# Fitting an antibody to a greasy groove with a charged rim

How can an antibody bury a greasy groove while accommodating the charges beside it? That was the problem posed by this site on a pyridoxamine 5'-phosphate oxidase-related FMN-binding protein from Bacillota, where leucines and valines lay next to a helix studded with acidic and basic side chains.

The target sequence: MGKLTAEMKEFIEDVKLCVAATADSNGMPNASFKGTIQVLDDENLVFADIFSAKTRKNLQENNKICIVVADHKKMVGYQFKGEAELLDQGELYDKVCSAVEGLNLNLPKPTYVVKIKVTEIYPAPAAS

The starting antibody Fv: VH: EVQLVQSGAEVKKPGESLKISCKGSGYSFLNYLIGWVRQMPGKGLEWMGIIYPGGGKTRYSPSFQGQVTISADKSITTAYLQWSSLKASDTAMYYCARVPILGVHNLFDLWGQGTLVTVSS VL: DIVMTQTPLSSPVTLGQPASISCRSSQSLLYKGSFNVLSWLQQRPGQPPRLLIYEASKRYSGVPDRFSGSGAGTDFTLKISRVEAEDVGVYYCMQLFKAPFTFGGGTKVEIK

Predicted starting complex, target first:
Amino acid sequence: MGKLTAEMKEFIEDVKLCVAATADSNGMPNASFKGTIQVLDDENLVFADIFSAKTRKNLQENNKICIVVADHKKMVGYQFKGEAELLDQGELYDKVCSAVEGLNLNLPKPTYVVKIKVTEIYPAPAAS
Amino acid sequence: EVQLVQSGAEVKKPGESLKISCKGSGYSFLNYLIGWVRQMPGKGLEWMGIIYPGGGKTRYSPSFQGQVTISADKSITTAYLQWSSLKASDTAMYYCARVPILGVHNLFDLWGQGTLVTVSS
Amino acid sequence: DIVMTQTPLSSPVTLGQPASISCRSSQSLLYKGSFNVLSWLQQRPGQPPRLLIYEASKRYSGVPDRFSGSGAGTDFTLKISRVEAEDVGVYYCMQLFKAPFTFGGGTKVEIK
Repeated sequence: MGKLTAEMKEFIEDVKLCVAATADSNGMPNASFKGTIQVLDDENLVFADIFSAKTRKNLQENNKICIVVADHKKMVGYQFKGEAELLDQGELYDKVCSAVEGLNLNLPKPTYVVKIKVTEIYPAPAAS
Repeated sequence: EVQLVQSGAEVKKPGESLKISCKGSGYSFLNYLIGWVRQMPGKGLEWMGIIYPGGGKTRYSPSFQGQVTISADKSITTAYLQWSSLKASDTAMYYCARVPILGVHNLFDLWGQGTLVTVSS
Repeated sequence: DIVMTQTPLSSPVTLGQPASISCRSSQSLLYKGSFNVLSWLQQRPGQPPRLLIYEASKRYSGVPDRFSGSGAGTDFTLKISRVEAEDVGVYYCMQLFKAPFTFGGGTKVEIK
């Protein structure tokens, strides 16, 4: 149901455009570009919450999220819908933090790693 | 397709300046850092430094600090490696490679084809 | 700086036989007791490097299952279960645990 195929995983890794859509408890939407969306496994996506205070605030109030991944030149893409878990400890959080520490670029430590359990997947075809 | 395409081979004399390029295409350029790696003829790999193109922050290997400048122009999805004054010892193959910002894989997962720089009198 | 030492320097192997390459780091690459920040790269003749193994033991996408990585802390091993002609090249271990990032000296795998 929410299982990522090999084609979807490859597409996510190759895509130029990725947008995260969230909403607060009142349903007010927010959409922002995400440069850090990656495949974790067959059912999960991940991104780091380093710079996105509004997305964080929404996900704390409402854990529903939609990730749009698109190749706007080919006019193809996917909507990955699911539920976010905000992680500030554990192996996954540690992996993200190890990269930041190892690079030593004075980048801020992420407040959370956002793990998304994918529950629904839809095509995002080109506008007609 | 997802690729890093580097500028062509260069033949230079000692003392000349040089700027070589690495253009990313087919992927979200700002999702990755770009690193530079030197391979001297018949030798192994040496990390030179890395840049975050979104903010311009750099980190150099101590062996290359002050010897080269790493920069990026995110508007054309391109990273650069440049010398103000080349030496014969700069003769090498130079690769660019990308690293995911999340670091979930924490690795250089895509490499450019290389730029051969030859510095001789 | 973290020093990476590879052995052997050269590994001539009969086609279809296994190959084993060792990598030792001067410091532990184990991040907070959880995972090792160690990768293996392959460089075929005349080609740029490519990623084979990350986190010491995880195969990168598209890498054949005859490649496997093992080890922890300071001692790591890359194995090729049955060497094929296309596996000829130089293999490097690499640490991304702490900048400056460093590579092993390389191990040349060749068919004898």

All structures and outcomes here came from computation, and none was measured. In each round, a script made replacements in the template, meaning the best design so far. Antibody residues carry HC or LC for the heavy or light chain, and unprefixed residues are the target's. Numbering is sequential along each chain.

## The heavy chain loops and the groove

Round 1 combined HC L33F, HC P100D and HC L102F, for a large predicted gain. HC F33 kept the leucine's contact with L103 and also reached L107. HC L102 had rested against T36, Q38, V46, A48 and V96, whereas the phenylalanine settled against I50, V100 and L107. HC D100 only grazed K16, T36 and Q38. The larger rings plausibly filled the hydrophobic groove better, although no replacement was tested alone. All three entered the template.

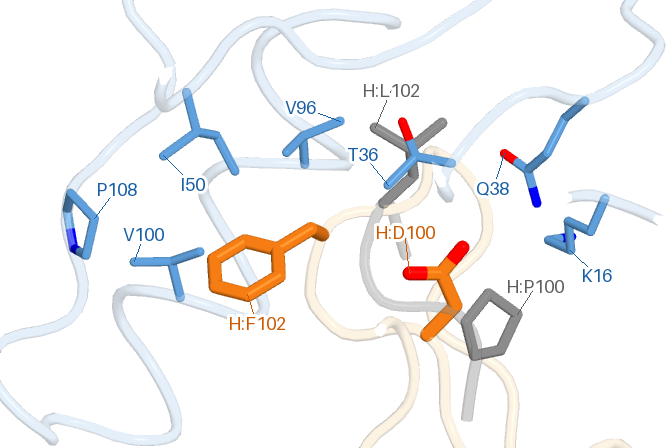
HC L102F and HC P100D, with old side chains gray, new ones orange, and target residues including K16, I50 and V100 blue. The close-ups each come from a single predicted structure, whose polar contacts are dashed; only those that persist from model to model count as bonds in the text.

Round 2 tried HC S28N, HC F33L, HC D100E and LC K98Q, and predicted binding was essentially unchanged. HC N28 lost the serine's contact with L17, and HC L33 gave up close packing against L103 and L107. New contacts may have compensated: HC E100 met T36, HC Y52 met L107, and HC F102 added A48 and V96. The template was kept.

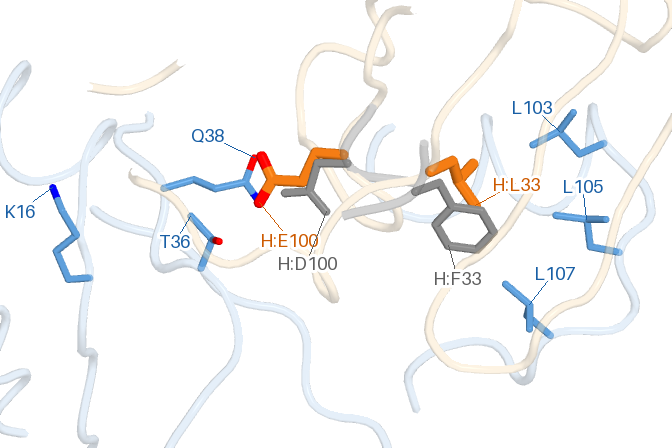
HC D100E and HC F33L, shown with target K16, T36, L103 and L107.

In round 3, HC I101M was predicted to impair binding. The isoleucine had nestled against A99, V100 and L103, while methionine only skimmed the helix, and a salt bridge from LC K32 to D94 disappeared. A branched, less flexible side chain seemed to fit better, and isoleucine stayed.

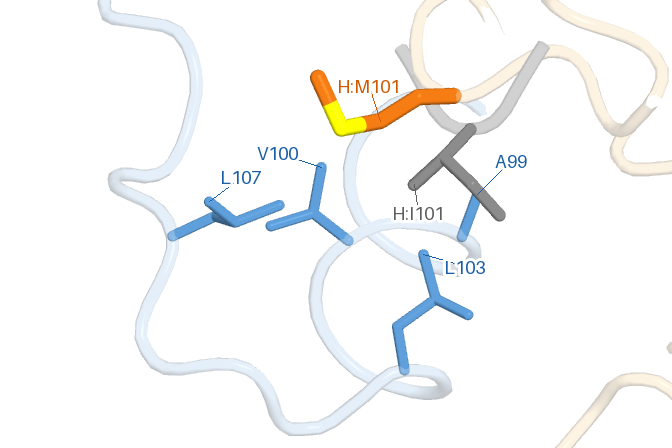
HC I101M beside target A99, V100, L103 and L107.

Round 4 brought HC S28T, HC K57A, HC V99L and LC N36D, and the result was expected to be a stronger binder. Removing the HC K57 side chain cost hydrogen bonds to the backbone of L105 and N106. However, HC L99 now reached A99, HC F33 added L105, HC W47 met L103, and HC N31 hydrogen-bonded to the G35 backbone. HC T28 made only glancing contact and LC D36 had no steady partner. Closer packing may have outweighed the lost bonds, and all four were carried forward.

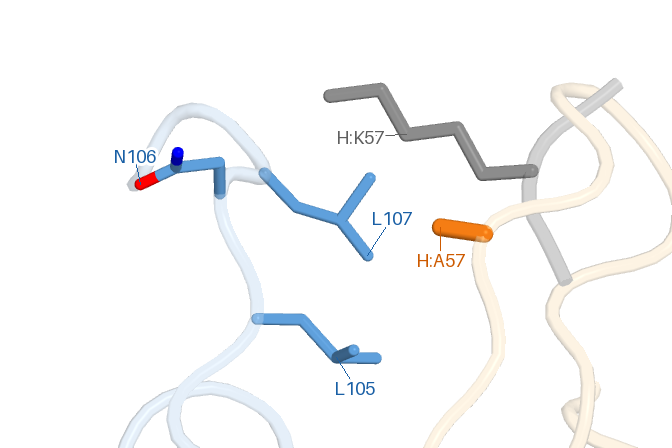
HC K57A next to target L105, N106 and L107.

HC P53M, in round 5, was predicted to bind far worse and was dropped. Neither side chain held a steady contact with the target, yet the recently gained interactions of HC N31, HC W47 and HC L99 vanished as others formed. Proline may have mattered indirectly, by shaping its loop.

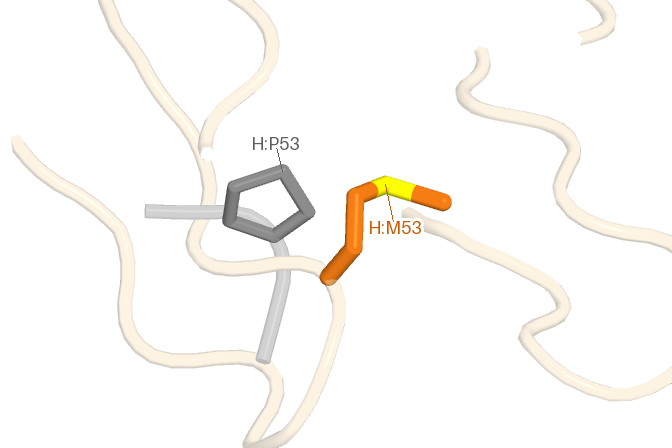
HC P53M, with no target residue near enough to draw.

## The light chain along the helix

Round 6 made LC F101Y, a large predicted loss. Both rings lay against L103, but HC W47 lost its contact with that leucine. The added hydroxyl was perhaps hard to accommodate in this nonpolar cluster, and the template kept phenylalanine.

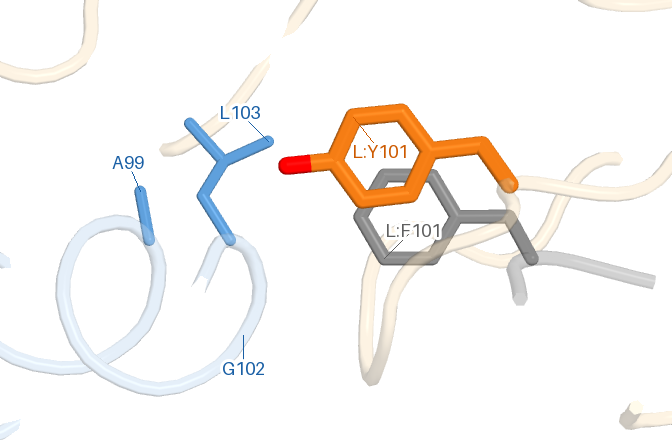
LC F101Y near target A99, G102 and L103.

Round 7 paired HC H105K with LC K98Q and was expected to enhance affinity. The HC position had no steady target contact before or after, and the LC position merely brushed G102 in both forms. Elsewhere, LC F35 gained packing against D94 and LC E55 against K95, suggesting an indirect effect. Both replacements joined the template.

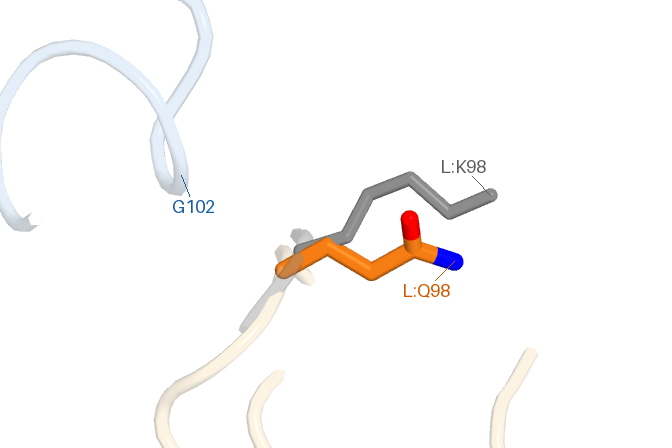
LC K98Q beside target G102.

With LC F35E, round 8 was expected to give a much weaker binder. The phenylalanine had covered D94 and K95, and the variant could not be placed reliably on the target. Glutamate removed a flat packing surface and probably brought an unwelcome negative charge near D94. It was not retained.

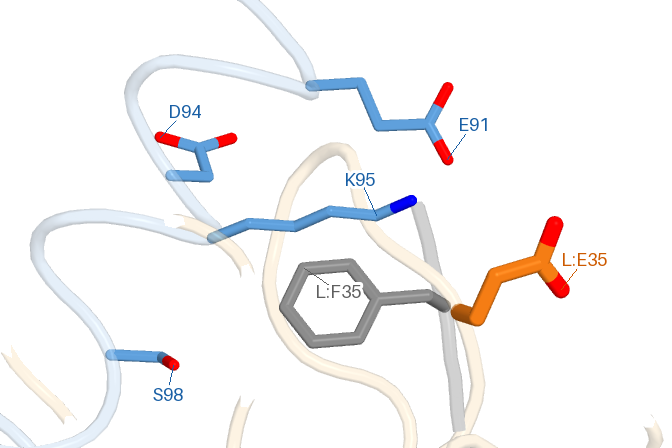
LC F35E laid onto the template's pose, with target E91, D94, K95 and S98.

Round 9 tested LC Q98R, which was predicted to impair binding sharply. Arginine grazed G102 just as glutamine had, although LC E55 stopped packing against K95. These contacts did not explain so large an effect. Glutamine remained.

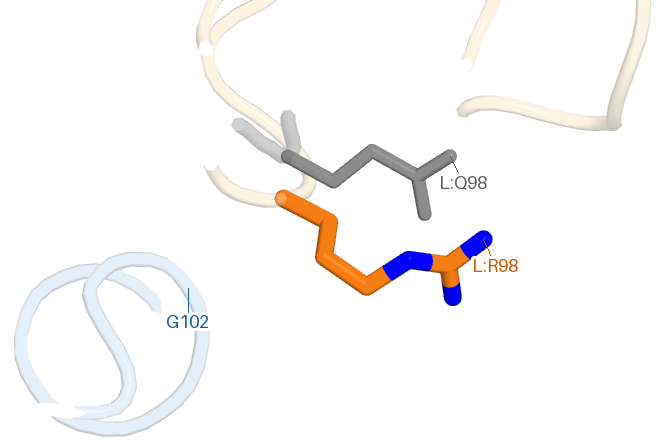
LC Q98R beside target G102.

## The groove and its edges

Round 10 combined HC G26H, HC I50F, HC G103D and HC V104W, and was expected to reduce affinity greatly. In the template, HC I50 touched L103, HC G103 sat close to Q38, K95 and V96, and HC V104 fitted against Q38 and L92. The variant had no dependable binding geometry and was discarded. Every replacement added bulk, so crowding was a plausible cause.

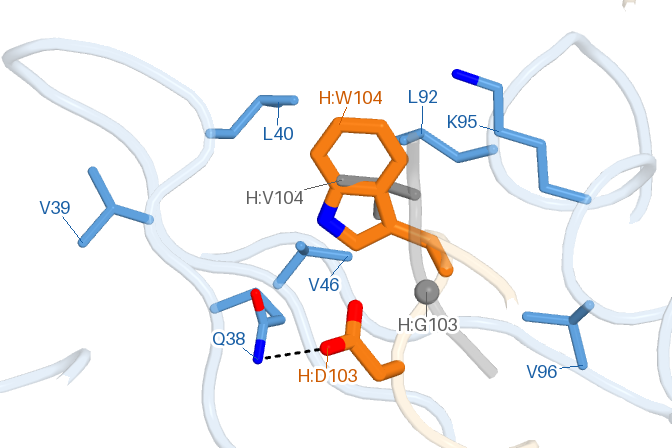
HC V104W and HC G103D among target Q38, L40, L92, K95 and V96.

HC F33A, HC R59F, HC G103Y and LC F35Q made round 11 a large predicted loss. The set removed the HC F33 ring from A99, V100, L103, L105 and L107, the arginine that bonded to the L103 backbone, and the LC ring over D94 and K95. The modelled placement became uncertain, leaving no single culprit, and the template stood.

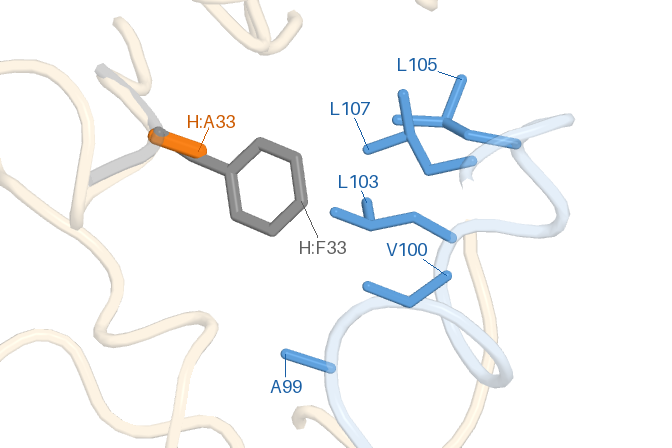
HC F33A laid onto the template's pose, with target A99, V100, L103, L105 and L107.

Round 12, HC T28S, left predicted binding about level. Both side chains only skirted V15 and K16, so the methyl group appeared to matter little. Threonine stayed.

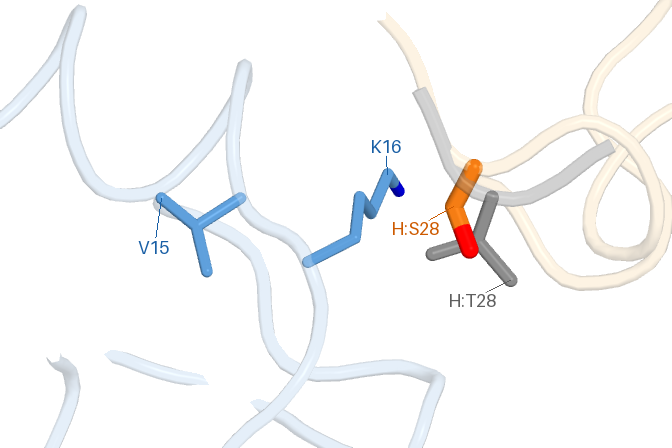
HC T28S near target V15 and K16.

The round 13 variant, with HC F33L, HC I101F and HC F102L, was predicted to bind much worse. HC L33 kept only L103, and HC L102 kept I50 while losing A48, V96, V100, P110 and a backbone hydrogen bond to Q38. HC F101 reached V100 and L107, but a ring there apparently could not substitute for the two removed. None was adopted.

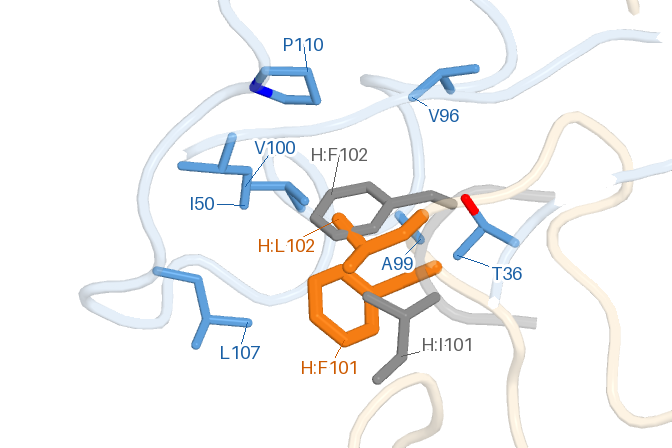
HC F102L and HC I101F, with target I50, V96, V100, L107 and P110.

Round 14 restored a starting residue through HC D100P and was predicted to improve binding. The aspartate's salt bridge to K16 was lost and proline scarcely met A99, but HC V104 gained contact with V46. A stiffer loop may have been worth more than the charge pair. Proline entered the template, a reminder that a member of a successful set, as in round 1, can still be improved upon.

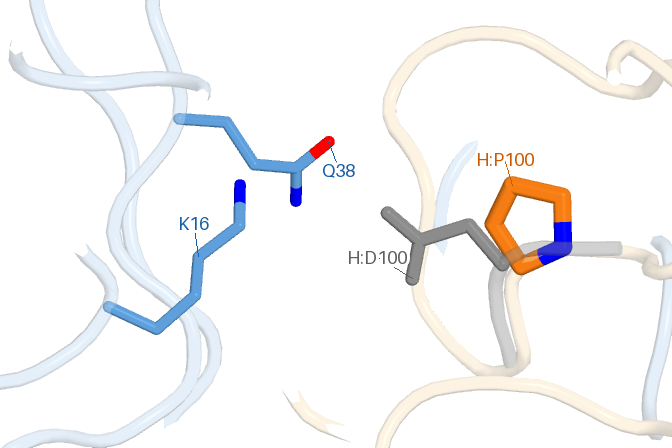
HC D100P with target K16 and Q38.

## The charged rim

Round 15 introduced HC R59F, LC K32R and LC A99V, for a predicted loss. HC F59 could not reproduce the arginine's hydrogen bond to the L103 backbone. LC R32 preserved the salt bridge with E101 but approached the positive K109, while LC V99 kept the alanine's contacts. Either the missing bond or the repulsion could have contributed, and the set was left behind.

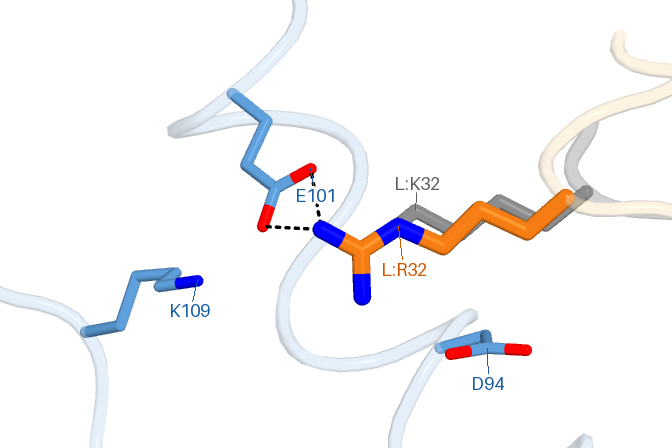
LC K32R among target D94, E101 and K109.

In round 16, LC Y31R, LC S34G and LC E55A were expected to make a far weaker binder. LC Y31 had lain across D94 and S98 and hydrogen-bonded to E101, LC S34 had touched E91, and LC E55 had formed a salt bridge with K95. No convincing complex emerged, possibly because several helix anchors went at once. The template was unchanged.

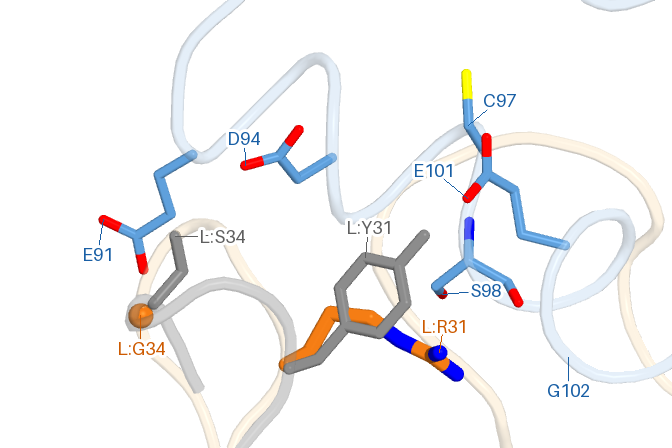
LC Y31R and LC S34G laid onto the template's pose, with target E91, D94, S98 and E101.

## The whole interface

The best design was the template from round 14, predicted to bind far better than the start. It carried HC S28T, HC L33F, HC K57A, HC V99L, HC L102F, HC H105K, LC N36D and LC K98Q.

Its sequence: VH: EVQLVQSGAEVKKPGESLKISCKGSGYTFLNYFIGWVRQMPGKGLEWMGIIYPGGGATRYSPSFQGQVTISADKSITTAYLQWSSLKASDTAMYYCARLPIFGVKNLFDLWGQGTLVTVSS VL: DIVMTQTPLSSPVTLGQPASISCRSSQSLLYKGSFDVLSWLQQRPGQPPRLLIYEASKRYSGVPDRFSGSGAGTDFTLKISRVEAEDVGVYYCMQLFQAPFTFGGGTKVEIK

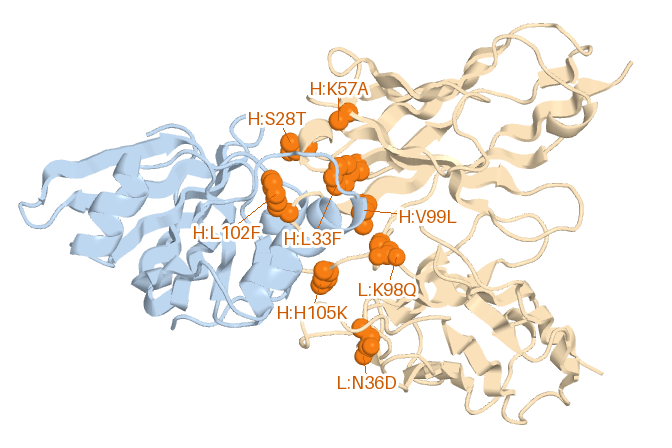
The final complex, with the target pale blue, the antibody pale orange, and side chains that differ from the start as orange spheres.

The predictions favored designs with phenylalanines at HC 33 and HC 102 filling the groove around V100, supported by isoleucine at HC 101 and proline at HC 53 and HC 100. HC W47, HC I50 and LC F101 gave L103 nonpolar surroundings, while HC R59 bonded to its backbone and the compact HC V104 fitted against the strands. Along the helix, the favored arrangement kept aromatic LC Y31 and LC F35, with LC K32 and LC E55 opposite complementary charges.

They disfavored a hydroxyl at LC 101, an acid at LC 35, arginine at LC 98, methionine at HC 53 or HC 101, and combinations that added bulk at HC 103.